# Fitting an antibody to a Lysobacter response regulator

The antibody Fv studied here covers two helices and neighbouring loops of a Lysobacter response regulator, a surface that mixes nonpolar and charged side chains. All structures and binding outcomes below come from computation, not experiment.

Target sequence: MKRSVLVVDDNVYLTRATAQALEAQGLQACGAMNATQALKLVAAQEFDGAIIDVDLKGRVDGVELLAAIRELRPELCAVLTTGHEQGVVDPPEGVMLMRKPYRMSELVAAMFKQDAAA

Starting Fv: VH: EVQLVQSGAEVKKPGASVKVSCKASGYTFTNHFIHWVRQAPGQGLEWIGGILPRFGKTKYRQKFQGRVTMTADTSTSTVYMELSSLRSEDTAVYYCARFALTSLLSKNSDGNYVWGQGTLVTVSS VL: DVQVTQSPSSLSASVGDRVTITCRSSQSLDDLEPFYNFSWYLHKPGKAPQLLIYEVSNRASGVPDRFSGSGSGTDFTLTISSLQPEDFATYYCMQSFFTTITFGQGTKVEIK

Numbering is sequential along each chain. Antibody residues are always marked heavy or light, and unmarked residues belong to the target. Each variant is built on the working design, the best so far, and compared with it.

## 1. Heavy K59H, heavy A100N, heavy L101K

Q: Heavy K59 forms a salt bridge with E64, heavy A100 grazes E71, and heavy L101 rests on A67 while its backbone hydrogen-bonds to E71. Do these mutations affect binding?

A: They seem to: predicted binding weakens sharply, and the starting design stays. No reliable pose emerges. Placing a charge against nonpolar A67 may be costly, but the three effects cannot be separated.

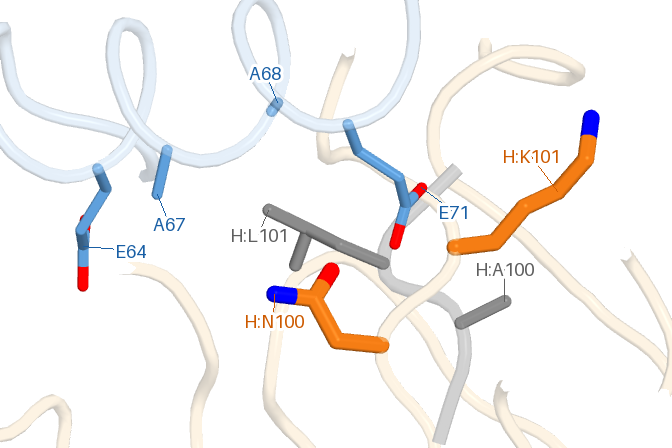
Heavy L101K and heavy A100N overlaid on the earlier pose near A67 and E71, with old side chains gray, new ones orange and target residues blue. Only one of the repeated predictions is pictured each time, with dashes for its possible hydrogen bonds; only those that persist from model to model count as bonds in the text.

## 2. Heavy L52H, heavy L101F, light F35Y

Q: Heavy L52 brushes V63 and A67, heavy L101 contacts A67 and E71, and light F35 lies against A35, L39, V60 and A68. Is this set harmful or helpful?

A: Very harmful, the prediction suggests, so it is dropped. The antibody cannot be placed with confidence. Added bulk or polarity may fit poorly on this largely nonpolar patch.

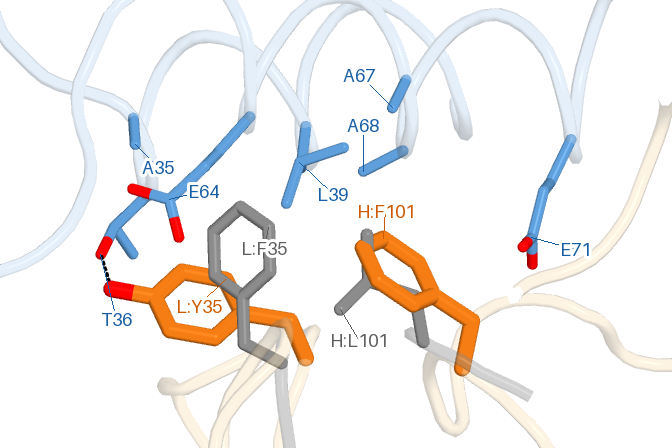
Light F35Y and heavy L101F beside A35, L39, A67, A68 and E71.

## 3. Heavy K59N, light F35S, light F97Q

Q: Heavy K59 pairs with E64, light F35 covers the patch around L39, and light F97 leans on R59. How would you characterise the outcome?

A: Severely impaired binding is predicted, and the set is discarded. There is no dependable pose to inspect, but replacing two aromatic rings and a charge with neutral polar groups plausibly sacrifices both packing and attraction.

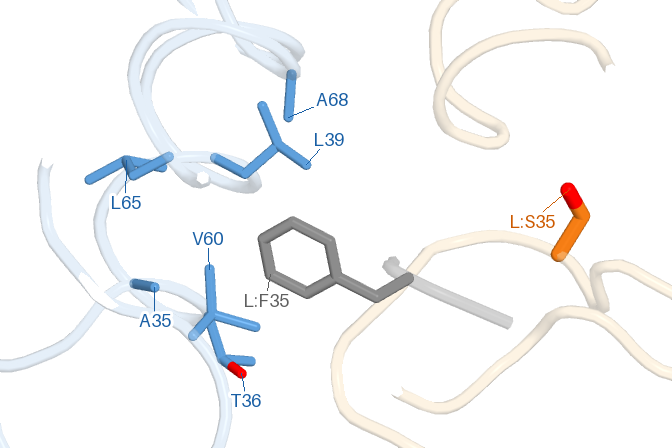
Light F35S overlaid on the earlier pose near A35, L39, V60 and A68.

## 4. Heavy F55Y

Q: Heavy F55, in CDR-H2, sits against V63 and P92. What is your call on tyrosine: keep, cut, or indifferent?

A: Indifferent; predicted binding is flat, so the working design stands. Tyrosine retains both contacts and adds L80, V89, D90 and P91, while heavy R54 also reaches P91. Touching more residues brings no evident benefit here.

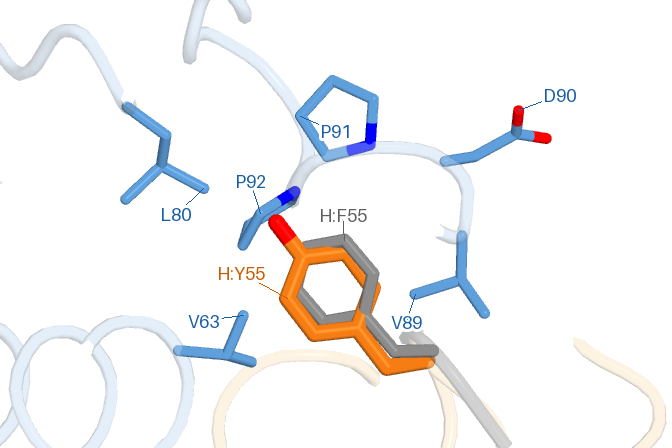
Heavy F55Y with V63, L80, V89, D90, P91 and P92.

## 5. Heavy A100P

Q: Heavy A100, in CDR-H3, only grazes E71. Is the proline variant predicted to be the better binder?

A: Yes, predicted better, and it becomes the working design. Proline also just grazes E71, and heavy T102 loses its contact with A68, so the contacts do not explain the gain. Proline restricts backbone motion and may steady the loop.

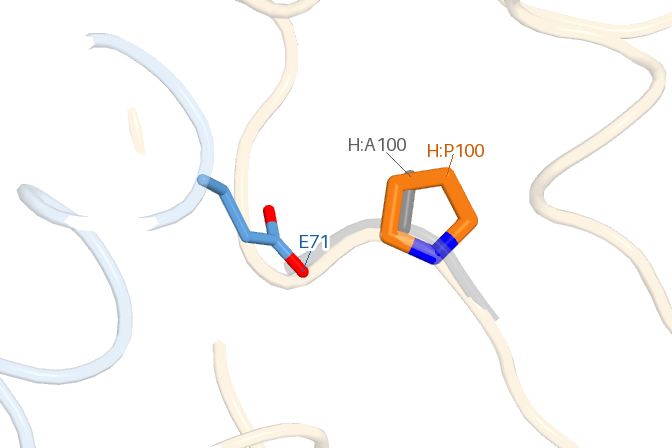
Heavy A100P beside E71.

## 6. Heavy F55V, heavy K59H, heavy L104M

Q: Heavy F55 now touches V63, L80 and P92, heavy K59 pairs with E64, and heavy L104 meets L39 and L72. Tell me whether these mutations affect binding.

A: They don't appear to in the prediction, and none is kept. Heavy V55 retains only V63, heavy H59 hydrogen-bonds to E64, and heavy M104 adds K40 and A43. New hydrogen bonds join heavy N31 to R70 and heavy R54 to the P91 backbone, so gains may offset losses.

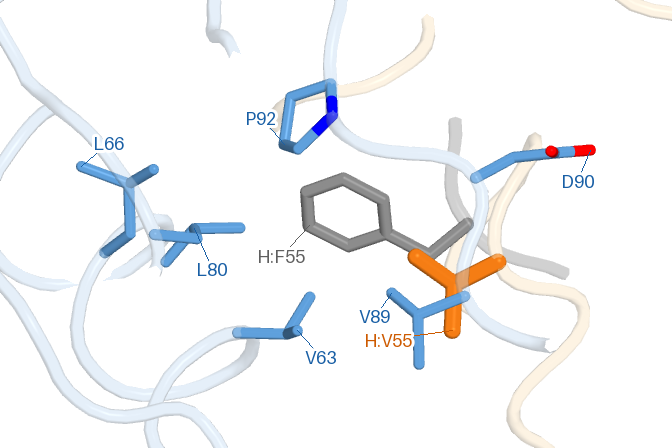
Heavy F55V with V63, L80 and P92.

## 7. Light P34G

Q: Light P34, in CDR-L1, rests on T36, L39 and K40. Is glycine harmful or helpful?

A: Neither, by the prediction, so proline stays. Glycine merely brushes L39, but light E33 gains a salt bridge with K40 and light L32 meets R59. A more flexible loop may let these neighbours compensate.

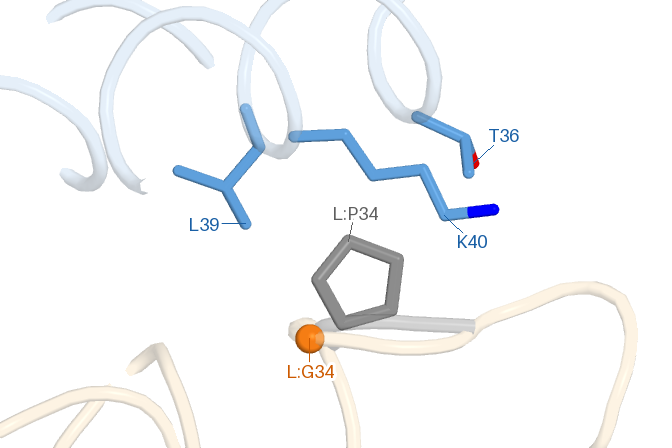
Light P34G with T36, L39 and K40.

## 8. Heavy F55Y, heavy L105V, light P34I

Q: Heavy F55 contacts V63, L80 and P92; heavy L105 meets E71 and L72; light P34 touches T36, L39 and K40. Characterise the outcome.

A: Essentially unchanged binding is predicted, and the set is not adopted. Heavy Y55 adds V89, heavy V105 loses L72, and light I34 loses K40. All three remain largely nonpolar, which probably preserves enough packing.

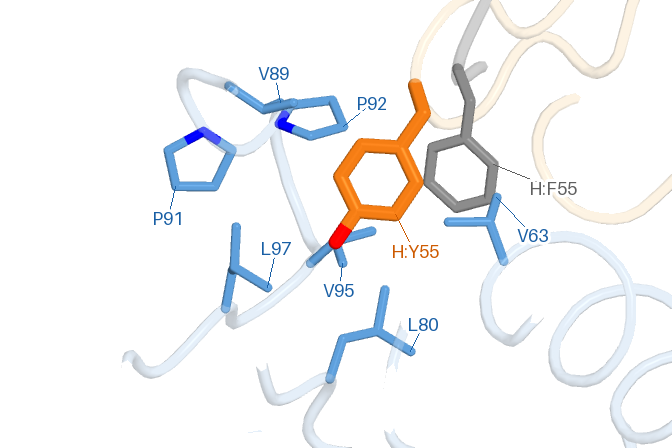
Heavy F55Y among V63, L80, V89, P91 and P92.

## 9. Heavy K57T

Q: Heavy K57, in CDR-H2, forms a salt bridge with D61 and lies along E64. Give me a call on threonine: keep, cut, or indifferent?

A: Cut; predicted binding worsens. Threonine loses both interactions and only skims V63. Lysine's reach and positive charge probably matter beside these two acidic residues.

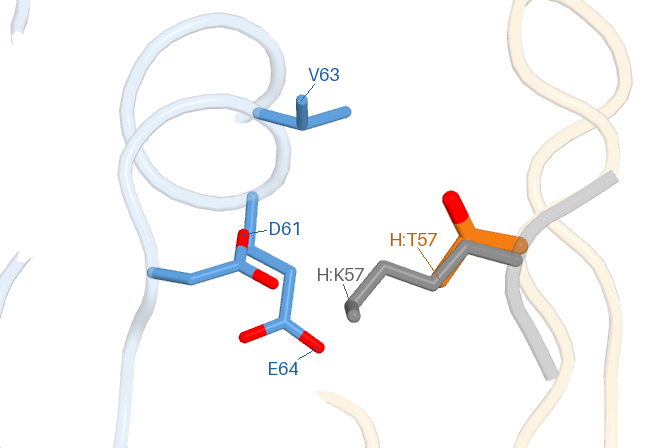
Heavy K57T with D61, V63 and E64.

## 10. Heavy N31D, heavy L101V, heavy L104W

Q: Heavy N31 grazes A67 and R70, heavy L101 covers A67, A68 and E71, and heavy L104 meets L39 and L72. Is this variant predicted to be the better binder?

A: No, predicted worse, and it is set aside. Heavy D31 gains a salt bridge with R70, but heavy V101 loses A67 and heavy W104 trades both leucines for A43. Poorer hydrophobic fit in CDR-H3 may outweigh the new charge pair.

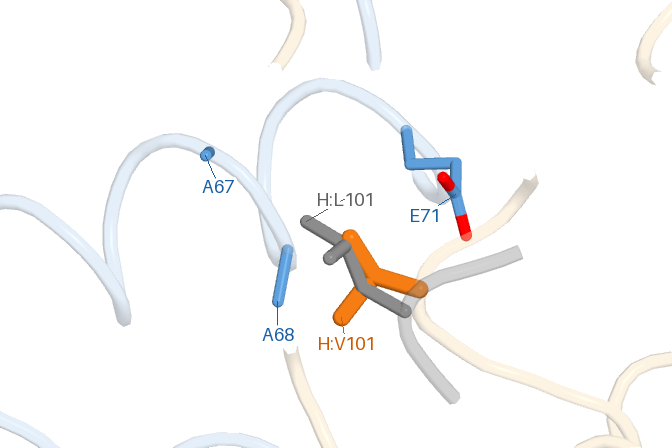
Heavy L101V with A67, A68 and E71.

## 11. Heavy R54G

Q: Heavy R54, in CDR-H2, leans on P92. Tell me whether removing its side chain affects binding.

A: It seems to: predicted binding improves, and the mutation is carried forward. Glycine hardly reaches D90 and P92, but heavy T30 now meets P92, heavy F55 meets V88, and heavy T102 regains A68. Removing a long side chain may let its neighbours settle closer. It also removes a positive charge that sits near R70 in the starting design.

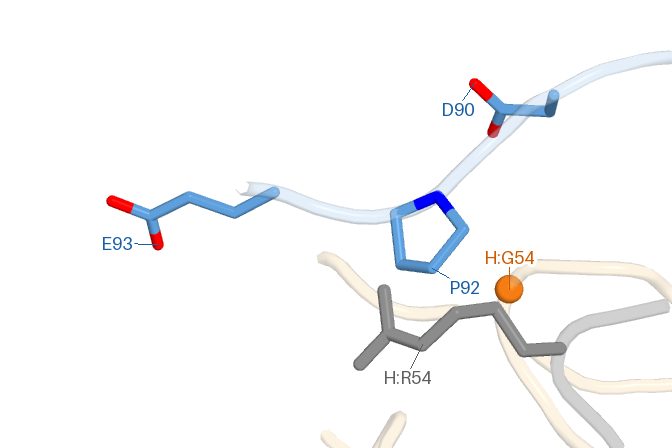
Heavy R54G with D90, P92 and E93.

## 12. Light F35M

Q: Light F35, in CDR-L1, now lies against A35, L39 and V60. Is methionine harmful or helpful?

A: Neither, as modelled, so phenylalanine stays. Methionine keeps L39 and V60 and exchanges A35 for T36, suggesting that nonpolar bulk matters more than a ring. Heavy T102 loses its hydrogen bonds to E71 without an apparent net cost.

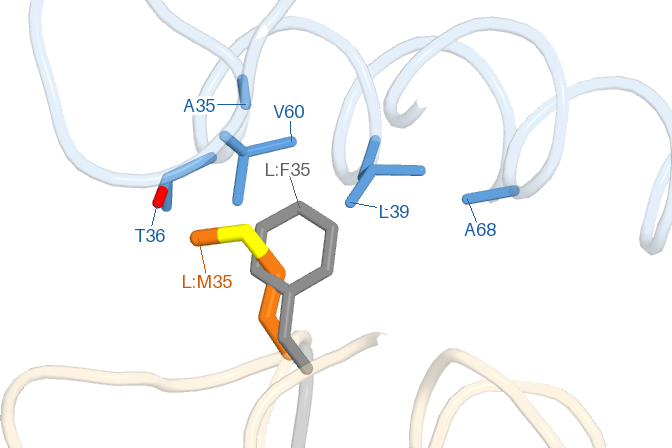
Light F35M with A35, T36, L39, V60 and A68.

## 13. Heavy G54E, heavy F99Y, heavy P100Y

Q: Heavy G54 skims D90 and P92, while heavy F99 and heavy P100 just reach E71. Characterise the outcome.

A: Greatly impaired binding is predicted, and all three are dropped. Heavy E54 pairs with R70 and touches P92, heavy Y99 still grazes E71, and heavy Y100 presses against it. However, heavy T30 loses P92, heavy F55 loses V88, and heavy T102 loses a hydrogen bond to E71. Replacing both the favorable glycine and the favorable proline is a likely cause.

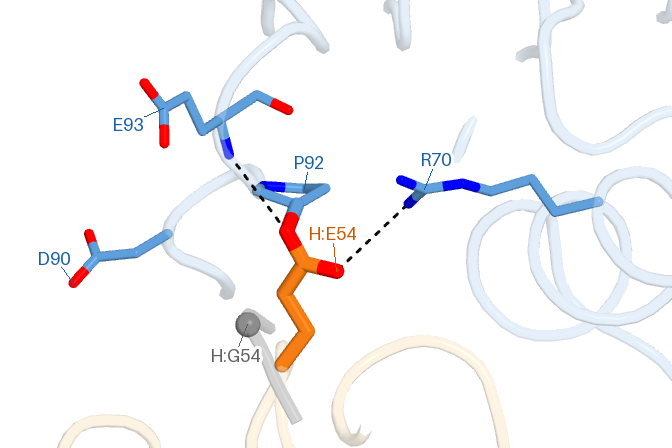
Heavy G54E with R70, D90, P92 and E93.

## 14. Heavy H32W, heavy F55Y, light T100D

Q: Heavy H32, in CDR-H1, brushes E71; heavy F55 covers V63, L80, V88, P91 and P92; light T100, in CDR-L3, has no stable target contact. Keep, cut, or indifferent?

A: Keep; predicted binding improves, and all three join the working design. Heavy W32 lies against E71, heavy Y55 retains every contact but V88, and light D100 forms a salt bridge with R59. Heavy N31 also hydrogen-bonds to R70, while heavy T102 loses contacts. Since heavy F55Y alone is neutral in variant 4, the broader tryptophan or the new charge pair probably contributes, though neither is tested alone.

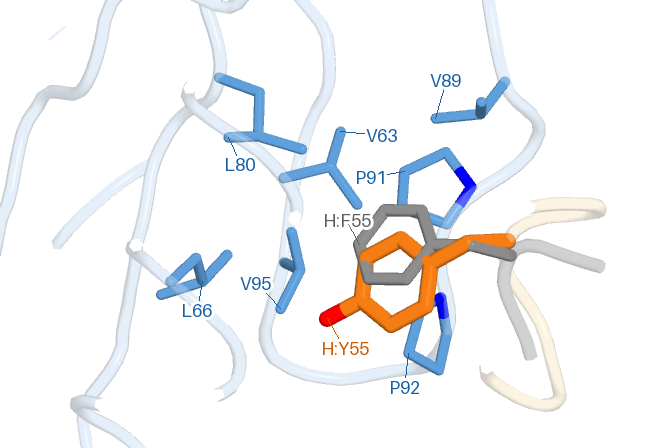
Heavy F55Y with V63, L66, L80, P91 and P92.

## 15. Heavy W32Y, heavy L105A, heavy K107I

Q: Heavy W32 rests on E71, heavy L105 covers L39, A43 and L72, and heavy K107 makes no lasting contact. Is this variant predicted to be the better binder?

A: No, predicted worse, so the working design stands. Heavy Y32 keeps E71 and heavy I107 reaches E71 and L72, but heavy A105 loses its hold on the target, and heavy N31 loses hydrogen bonds to R70 and the P74 backbone. Either loss could contribute.

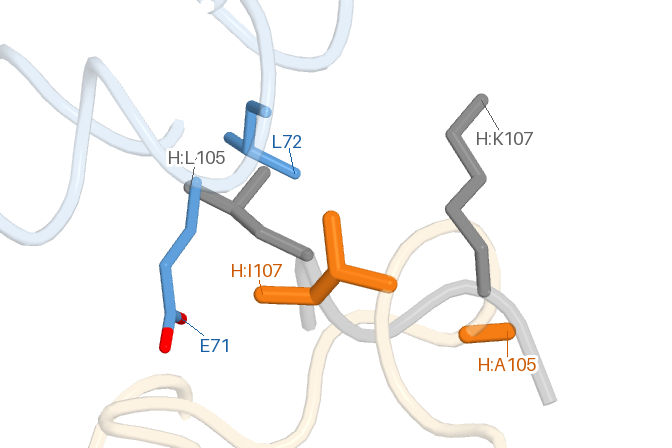
Heavy L105A and heavy K107I near E71 and L72, with the old binder overlaid on the new pose.

## What this target wants from a binder

Variant 14 is the best overall, with far better predicted binding than the start and a confidently modelled interface. It carries heavy H32W, heavy R54G, heavy F55Y, heavy A100P and light T100D.

Final Fv: VH: EVQLVQSGAEVKKPGASVKVSCKASGYTFTNWFIHWVRQAPGQGLEWIGGILPGYGKTKYRQKFQGRVTMTADTSTSTVYMELSSLRSEDTAVYYCARFPLTSLLSKNSDGNYVWGQGTLVTVSS VL: DVQVTQSPSSLSASVGDRVTITCRSSQSLDDLEPFYNFSWYLHKPGKAPQLLIYEVSNRASGVPDRFSGSGSGTDFTLTISSLQPEDFATYYCMQSFFTDITFGQGTKVEIK

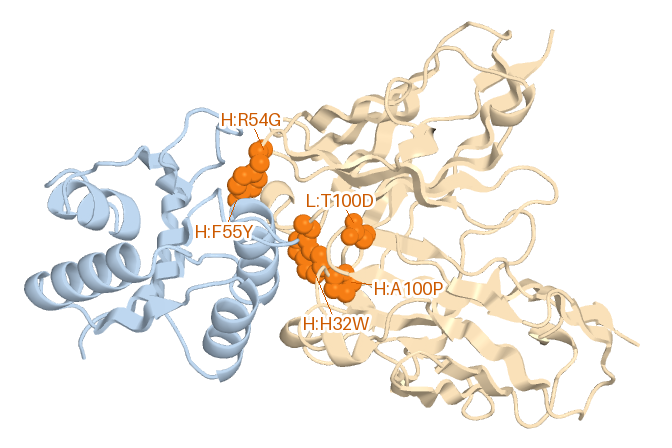
The whole final complex, with the target pale blue, the binder pale orange and side chains that differ from the start as orange spheres.

The predictions favor a nonpolar centre: heavy L101 on A67 and A68, heavy L104 and heavy L105 around L39 and A43, and light F35 and light F98 across L39 and V60. Methionine also serves at light 35, and either phenylalanine or tyrosine suits heavy 55 beside V63 and P92.

Around that centre, they favor complementary charges: heavy K57 with D61, heavy K59 with E64, and light D100 with R59, although only the first is tested alone. They also favor glycine at heavy 54 and proline at heavy 100, probably for loop shape, and the best design lays heavy W32 against E71.

They argue against swapping heavy K57 for a short, neutral residue, and against combinations that make the centre more polar, disturb its leucine packing, or put large side chains at heavy 54 and heavy 100. An extra contact or salt bridge does not by itself ensure better predicted binding.